Biochemist: The site on this target, the 16S rRNA (cytosine(1402)-N(4))-methyltransferase from Methylocystis, mixes greasy side chains with charges of both signs. How does an 82-residue minibinder cover the former while finding partners for the latter?

The target sequence is MTEANFDALRAAFENAVPGYDALRRKLIPHFDAFYGTALDLLEEAVGQSEFRCVDLGVGTGLLSEMILNRFPGAQVEGVDLAPKMLDAARERLAIYGARLRLSLADYATAPLPGPVDAVVSALSIHHLDHEAKRRLFRRIHDALRPGGVFLNADQSLGATREIEDAYQRRWEADVQGSGIAADDFAAARKRAELDRSATFADQIAWLEDAGFRYADIGWKRHRFTVFYARR

The starting binder is LEEIERRFDEIADRFDEVEREAFRRRGRGYSSRLLRRIYKLLSELMELLEDIIREIKKGRPGAEELYKEIDRLSRRVFIMLI

Predicted complex (target, then binder):
């Protein structure tokens, strides 16, 4: 792809694709701390300049971009079920050349790339039911090389209904303060009624059951949680 | 233009069905089949956005208004995936 073609593709991406990145920023309170902590933990855990990473549910490439930009020696394979999401990621990430690979696959069932140094994901795994999450955590463990790391910037369910209700109220207050359009907020509130996250305690236990040497929380603000697990 | 609007209406009807199924499953997460349906709808809306943008460039009357409707639905579908 020529440099002129790259510029044309980036412009088309920014103009033709709906503002999904802007919407994501409004719906994720403390966005910079959430993603920034995941990147800080990745740096500490990998401990080397060159590494291979798999991004599960790469979407439009936001997390992969952050990794490729922050870690010049990283190679990233992004996995997503949606062809148009991969098209958007390809446009966003074209500048990174051979350090990026994109694969069309359902990571919940398809073989994962491996062995790799890291597996990362952001706001994707929480869509799976509990048994699918448990199976995925075992498959992630097996895809990592010994000493590899899994980082999941995702959601956790409140430990009680009262705690979960408080998480919801805080989330609504934060999102209303973001300048979100009323129709988008109404849709997001309706969508939140469908979530079936697992508590952080259950997710830690499932990661330990999957064989990780340890699992921990590197950052949490109400439902938004950065999980960290080491093979 | 009229063909794009017809396709949009069909997608909107299918999304209503997907939404109803999702609410029947509340508390259980998305099944793989439901998740694939949501992604398929989003993909079709993104294609429709590309098509309507071409009509806007041609100066076709009403294309900008239809773009706004398509964009609004695409955001609703995308929100299902956050």
């Amino acid at each position: 792809m020529t440099e002129a073609n790259f510029d044309a593709l980036r412009a088309a991406f920014e103009n033709a694709v709906p503002g999904y990145d802007a919407l994501r920023r409004k719906l994720i309170p403390h966005f910079d701390a959430f993603y920034g902590t995941a990147l800080d933990l990745l740096e500490e855990a990998v401990g080397q300049s060159e590494f291979r990473c798999v991004d599960l549910g790469v979407g439009t490439g936001l997390l992969s971009e952050m990794i490729l930009n922050r870690f010049p020696g990283a190679q990233v394979e992004g996995v997503d079920l949606a062809p148009k999401m991969l098209d958007a990621a390809r446009e966003r990430l074209a500048i990174y050349g051979a350090r990026l690979r994109l694969s069309l696959a359902d990571y919940a069932t398809a073989p994962l790339p491996g062995p790799v140094d890291a597996v990362v994901s952001a706001l994707s795994i929480h869509h799976l039911d509990h048994e699918a999450k448990r199976r995925l955590f075992r498959r992630i463990h097996d895809a990592l090389r010994p000493g590899g790391v899994f980082l999941n910037a995702d959601q956790s369910l409140g430990a009680t209904r009262e705690i979960e209700d408080a998480y919801q109220r805080r989330w609504e207050a934060d999102v209303q303060g973001s300048g979100i359009a009323a129709d988008d907020f109404a849709a997001a509130r309706k969508r939140a009624e469908l979530d079936r996250s697992a508590t952080f305690a259950d997710q830690i236990a499932w990661l330990e059951d999957a064989g990780f040497r340890y699992a921990d929380i590197g950052w949490k603000r109400h439902r938004f949680t950065v999980f960290y697990a080491r093979r | 233009l009229e063909e794009i609007e017809r396709r949009f209406d069909e997608i909107a009807d299918r999304f209503d069905e997907v939404e109803r199924e999702a609410f029947r499953r509340r508390g259980r997460g998305y099944s793989s089949r439901l998740l694939r349906r949501i992604y398929k709808l989003l993909s079709e809306l993104m294609e429709l956005l590309e098509d309507i943008i071409r009509e806007i460039k041609k100066g076709r009357p009403g294309a900008e208004e239809l773009y706004k409707e398509i964009d609004r639905l695409s955001r609703r579908v995308f929100i299902m995936l956050i």

Structural biologist: All structures and outcomes here are computed, with no experiment behind them. The binder starts with helix 1 against target Lys190 and Leu194, helix 2 along target Leu81 to Met85, and helix 3 against target Tyr20 and Leu23. Each variant is compared with the parent sequence, the best so far, and replaces it only if predicted affinity increases.

Biochemist: What happens with R28L in the first loop and E47L in helix 2?

Structural biologist: Predicted affinity is essentially unchanged. Binder residue 28 only grazes the target either way, and Leu47 rests against target Lys84 as Glu47 does. That contact apparently needs no negative charge.

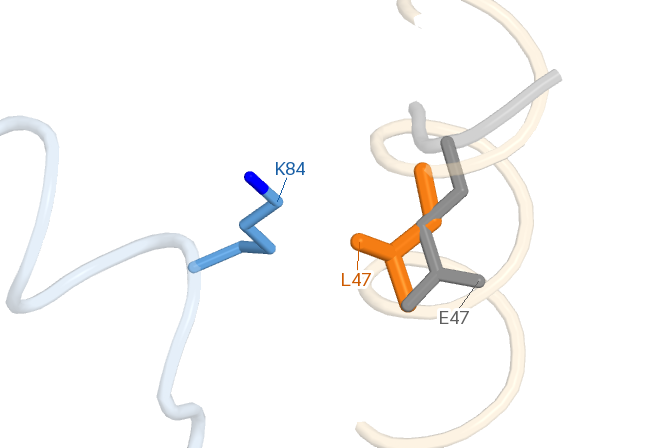
E47L beside target Lys84, with the old side chain gray, the new one orange and target residues blue. Here and below, any dashes link polar atoms that lie close in one sampled model; some don't hold up in repeat predictions, and the text doesn't count them.

Biochemist: And S43N in helix 2, with E64G in helix 3?

Structural biologist: Predicted affinity increases, making this the parent sequence. Binder Ser43 simply lies against target Lys84, whereas Asn43 also reaches Pro83 and hydrogen-bonds to the Lys84 backbone. Binder Glu64 has no lasting contact, but the Gly64 backbone bonds to target Asn5. Either substitution could be responsible.

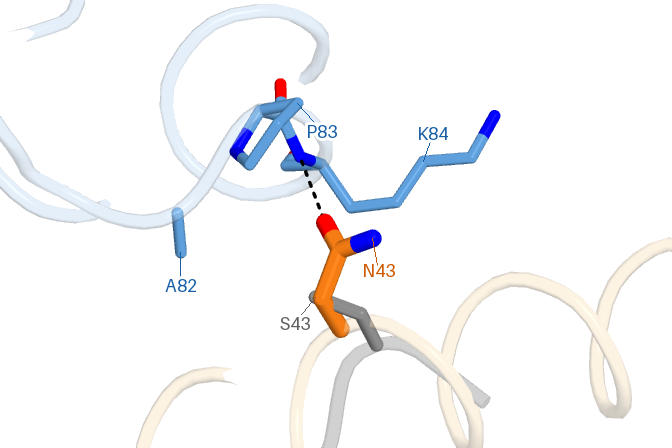
S43N with target Ala82, Pro83 and Lys84.

Biochemist: What about Y67V and S74I, both in helix 3?

Structural biologist: They decrease predicted affinity. Binder Val67 retains tyrosine's contact with target Ala8, but Ile74 cannot make serine's hydrogen bond to target Tyr20. Losing that hydroxyl is a plausible cause, though the smaller residue at 67 may contribute.

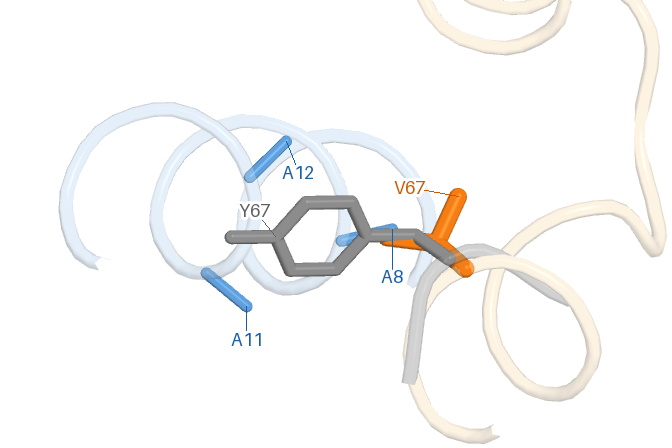
Y67V near target Ala8, Ala11 and Ala12.

Biochemist: Suppose we combine L42K in helix 2 with L81I in helix 3.

Structural biologist: Predicted affinity holds about level. Binder residue 42 trades packing on target Met85 for packing and a hydrogen bond with Tyr20, perhaps an even exchange. Binder residue 81 still bonds to target His127 through its backbone, which either side chain allows.

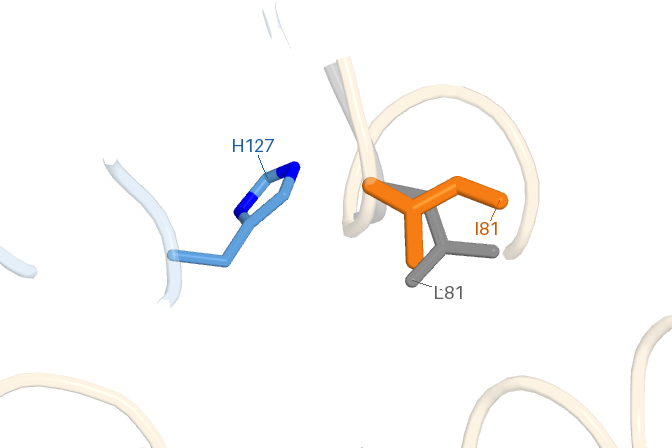
L81I beside target His127.

Biochemist: How do A22R and F23I fare in helix 1?

Structural biologist: There is no clear change in predicted affinity. Binder Arg22 keeps alanine's contact with target Leu194 and adds a salt bridge to Asp195. Ile23 touches only Leu194, where the phenylalanine also covers target Lys190 and Glu193. The gain and loss may cancel.

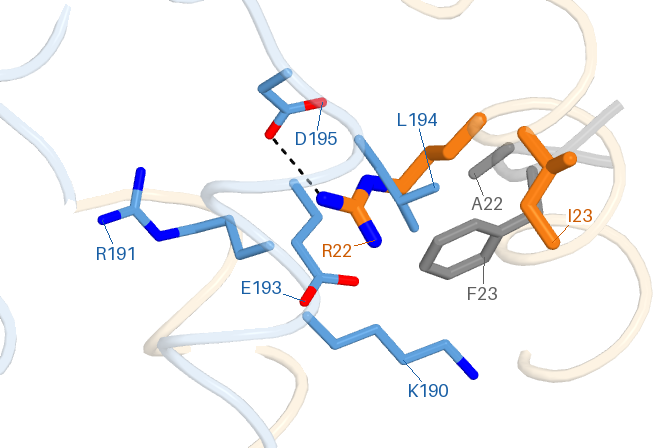
F23I and A22R near target Lys190, Glu193, Leu194 and Asp195.

Biochemist: What does N43M do alone?

Structural biologist: It decreases predicted affinity. Methionine still touches target Pro83 but gives up both the packing on Lys84 and the hydrogen bond to its backbone. This single substitution suggests that asparagine's polar amide suits the exposed backbone better than a longer, greasy chain.

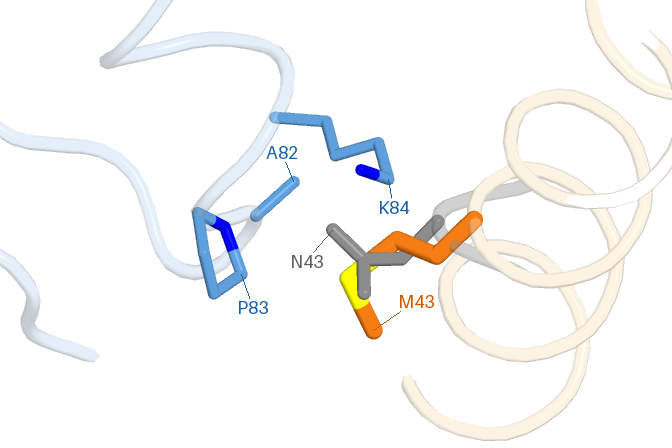
N43M with target Ala82, Pro83 and Lys84.

Biochemist: And Y39F, in helix 2?

Structural biologist: Predicted affinity stays about the same. Both rings lie against target Leu81, and phenylalanine also touches Ala82. The tyrosine hydroxyl appears dispensable.

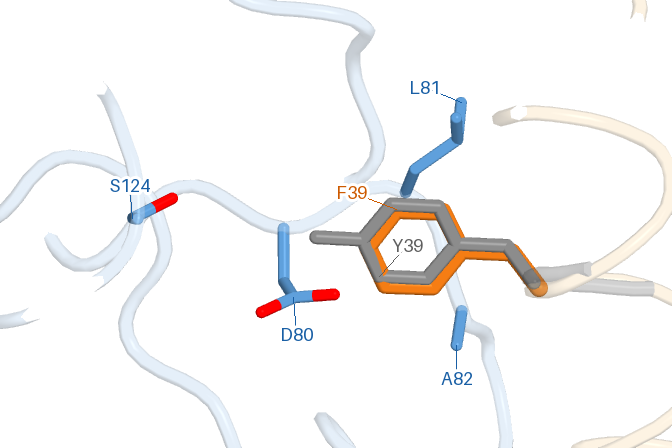
Y39F among target Asp80, Leu81, Ala82 and Ser124.

Biochemist: What about E19I in helix 1, with Y30F in the following loop?

Structural biologist: The pair leaves predicted affinity much as it is. Binder Ile19 loses glutamate's salt bridge to target Lys190. Phe30 keeps the ring contacts with target His127 and Leu194, adds Arg191, and forms backbone hydrogen bonds with His127 and Asp129. Either the salt bridge matters little or these gains offset it.

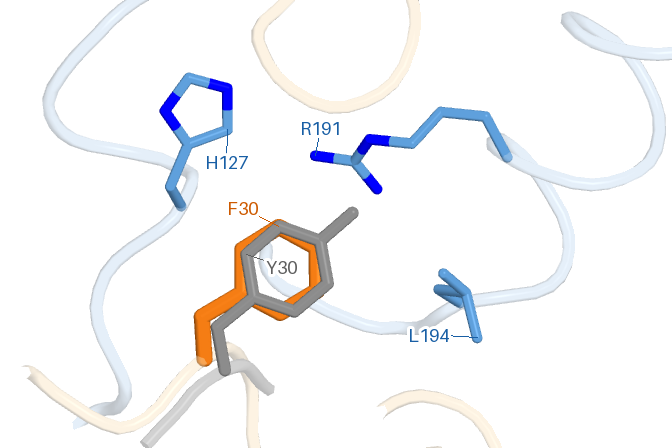
Y30F with target His127, Arg191 and Leu194.

Biochemist: Take M46H and E47F, neighbors in helix 2.

Structural biologist: Here predicted affinity decreases. Both positions still meet target Lys84, but His46 lacks methionine's contact with target Tyr20, and binder Asn43 leaves target Pro83. Flexible, nonpolar methionine may span this gap better, although the bulky Phe47 could also be at fault.

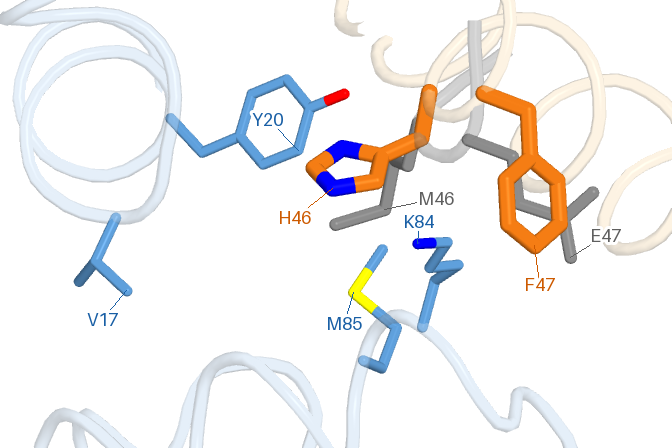
M46H and E47F near target Val17, Tyr20, Lys84 and Met85.

Biochemist: What comes of N43Q together with E65Q in helix 3?

Structural biologist: A decrease in predicted affinity. Binder Gln43 packs against target Pro83 and Lys84 but misses asparagine's hydrogen bond, perhaps because the extra methylene misplaces the amide. Residue 65 loses only a glancing contact with target Ala4, so I suspect position 43, without being able to separate them.

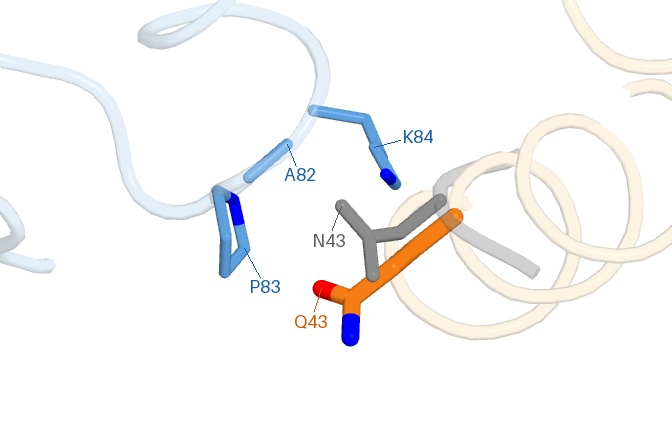
N43Q with target Ala82, Pro83 and Lys84.

Biochemist: And N43W, with F78L in helix 3?

Structural biologist: Predicted affinity decreases, and the binder shifts on the target. Trp43 touches target Lys84 and Ala88, without the Pro83 contact or the hydrogen bond. Binder Leu78 keeps target Tyr20 and Leu23 but loses phenylalanine's reach to Arg24 and Met85. Either change could unsettle the fit.

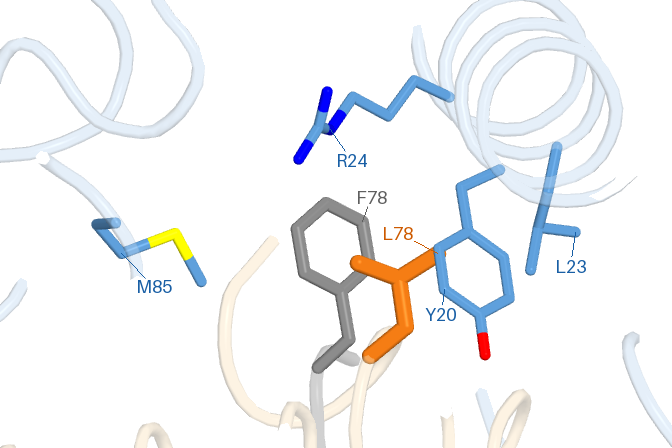
F78L among target Tyr20, Leu23, Arg24 and Met85.

Biochemist: How about G27L in the first loop and I53Y in helix 2?

Structural biologist: Together they decrease predicted affinity. Binder Gly27 brushes target residues 193 to 196, while Leu27 makes no lasting contact, and neighboring Arg26 loses its salt bridge to target Glu193. Binder residue 53 moves from target Ala12 to Arg10 and Phe13. The loop may need glycine's flexibility, but the tyrosine is not cleared.

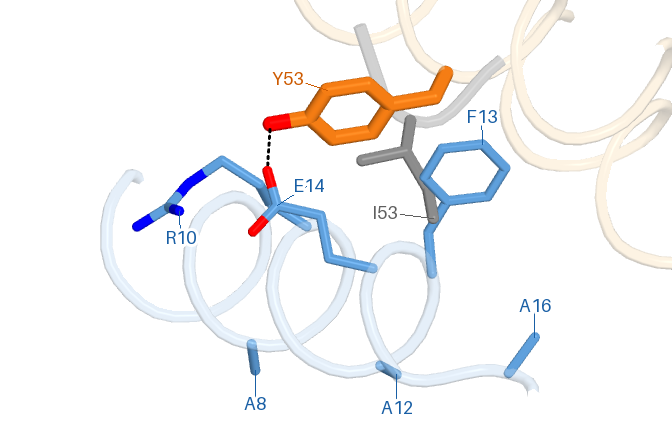
I53Y near target Arg10, Ala12 and Phe13.

Biochemist: What does K58A do, in helix 2?

Structural biologist: Predicted affinity increases, and this variant becomes the parent sequence. Neither lysine nor alanine steadily touches the target, so direct contacts do not explain it. Elsewhere, binder Arg25 gains a salt bridge to target Asp129, Arg26 packs against target Leu194, and Gly27 bonds to the Leu194 backbone, while binder Met80 loses a hydrogen bond to target Arg191. Alanine favors helices, so the effect may be indirect.

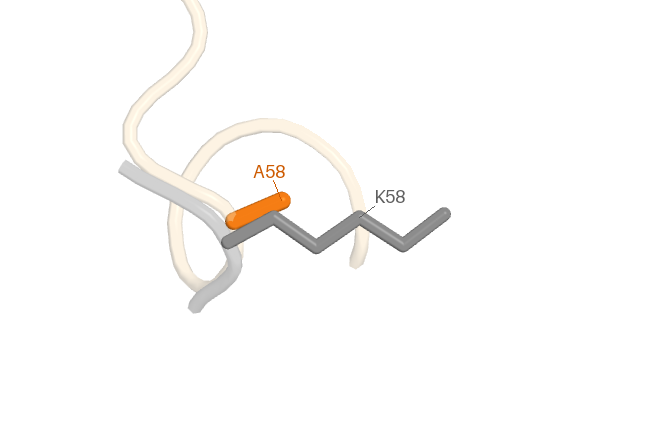
K58A, with no target residue close enough to be drawn.

Biochemist: And F78W on that background?

Structural biologist: With tryptophan, predicted affinity decreases. It keeps target Tyr20 and Leu23 but exchanges Met85 for Arg24, and the contacts just gained by binder residues 25 to 27 disappear. Leucine here also loses Met85, suggesting that phenylalanine is the size that fits.

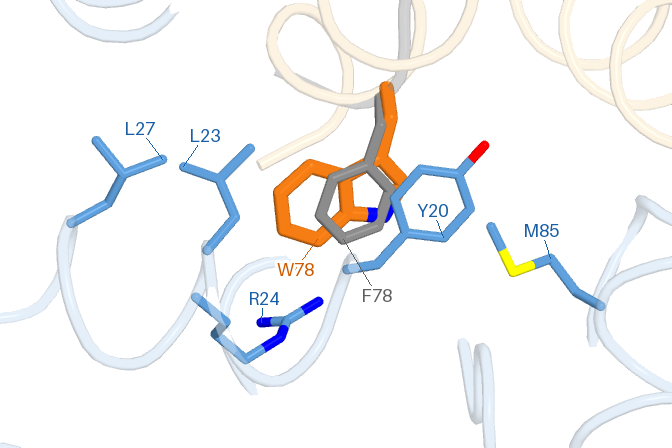
F78W among target Tyr20, Leu23, Arg24, Leu27 and Met85.

Biochemist: What about F23M?

Structural biologist: This substitution decreases predicted affinity. Binder Met23 holds target Leu194 but not Lys190, and binder Arg25 and Gly27 lose their salt bridge and backbone bond. A flat ring probably covers both target side chains better. Isoleucine loses Lys190 too, but its partner Arg22 may compensate.

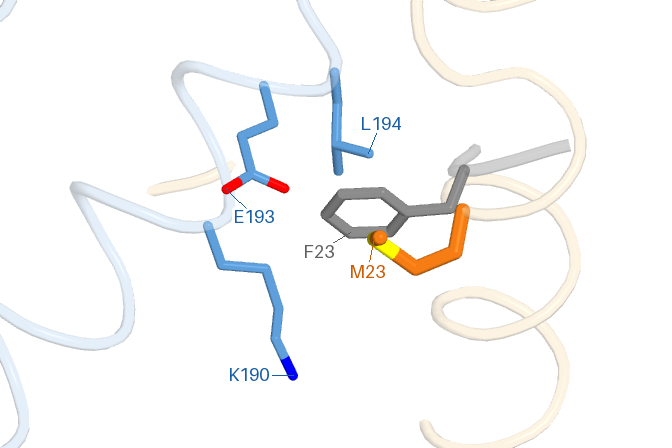
F23M near target Lys190, Glu193 and Leu194.

Biochemist: Which design is best overall?

Structural biologist: The one carrying S43N, E64G and K58A. Its predicted affinity increases greatly over the start, and its modelled interface is confident.

Its sequence is LEEIERRFDEIADRFDEVEREAFRRRGRGYSSRLLRRIYKLLNELMELLEDIIREIKAGRPGAGELYKEIDRLSRRVFIMLI

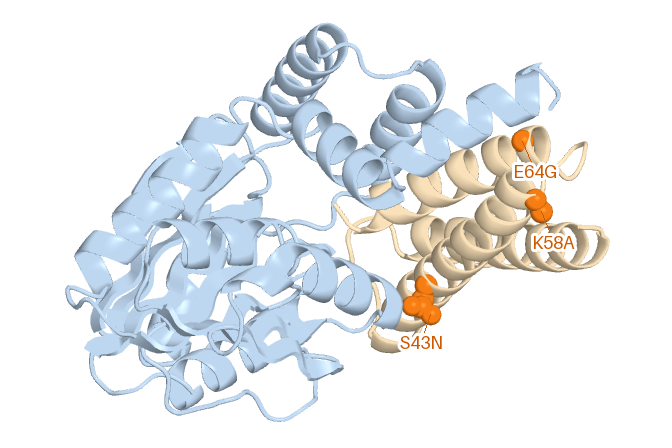
The final complex, with the target pale blue, the binder pale orange and side chains that differ from the start as orange spheres.

Biochemist: So what does this target want from a binder?

Structural biologist: The predictions favor phenylalanine at binder position 78, against target Tyr20, Leu23 and Met85, and at 23, across target Lys190 and Leu194. They favor asparagine at 43, bonding to the target's Lys84 backbone. Binder Met46 and Ser74, both meeting target Tyr20, and Gly27 and Gly64, using their backbones, look worth keeping, though each is tested only in a pair. Ala58 is favored without touching the target.

Tyrosine or phenylalanine appears to serve at binder positions 30 and 39. Binder Ile79 adds broad hydrophobic packing, while Arg36, Glu50 and Arg75 pair with target Asp106, Lys84 and Asp184, though none of these is varied. The predictions argue against longer side chains at 43, methionine at 23 and tryptophan at 78, and against trading a well-placed hydrogen bond for hydrophobic bulk.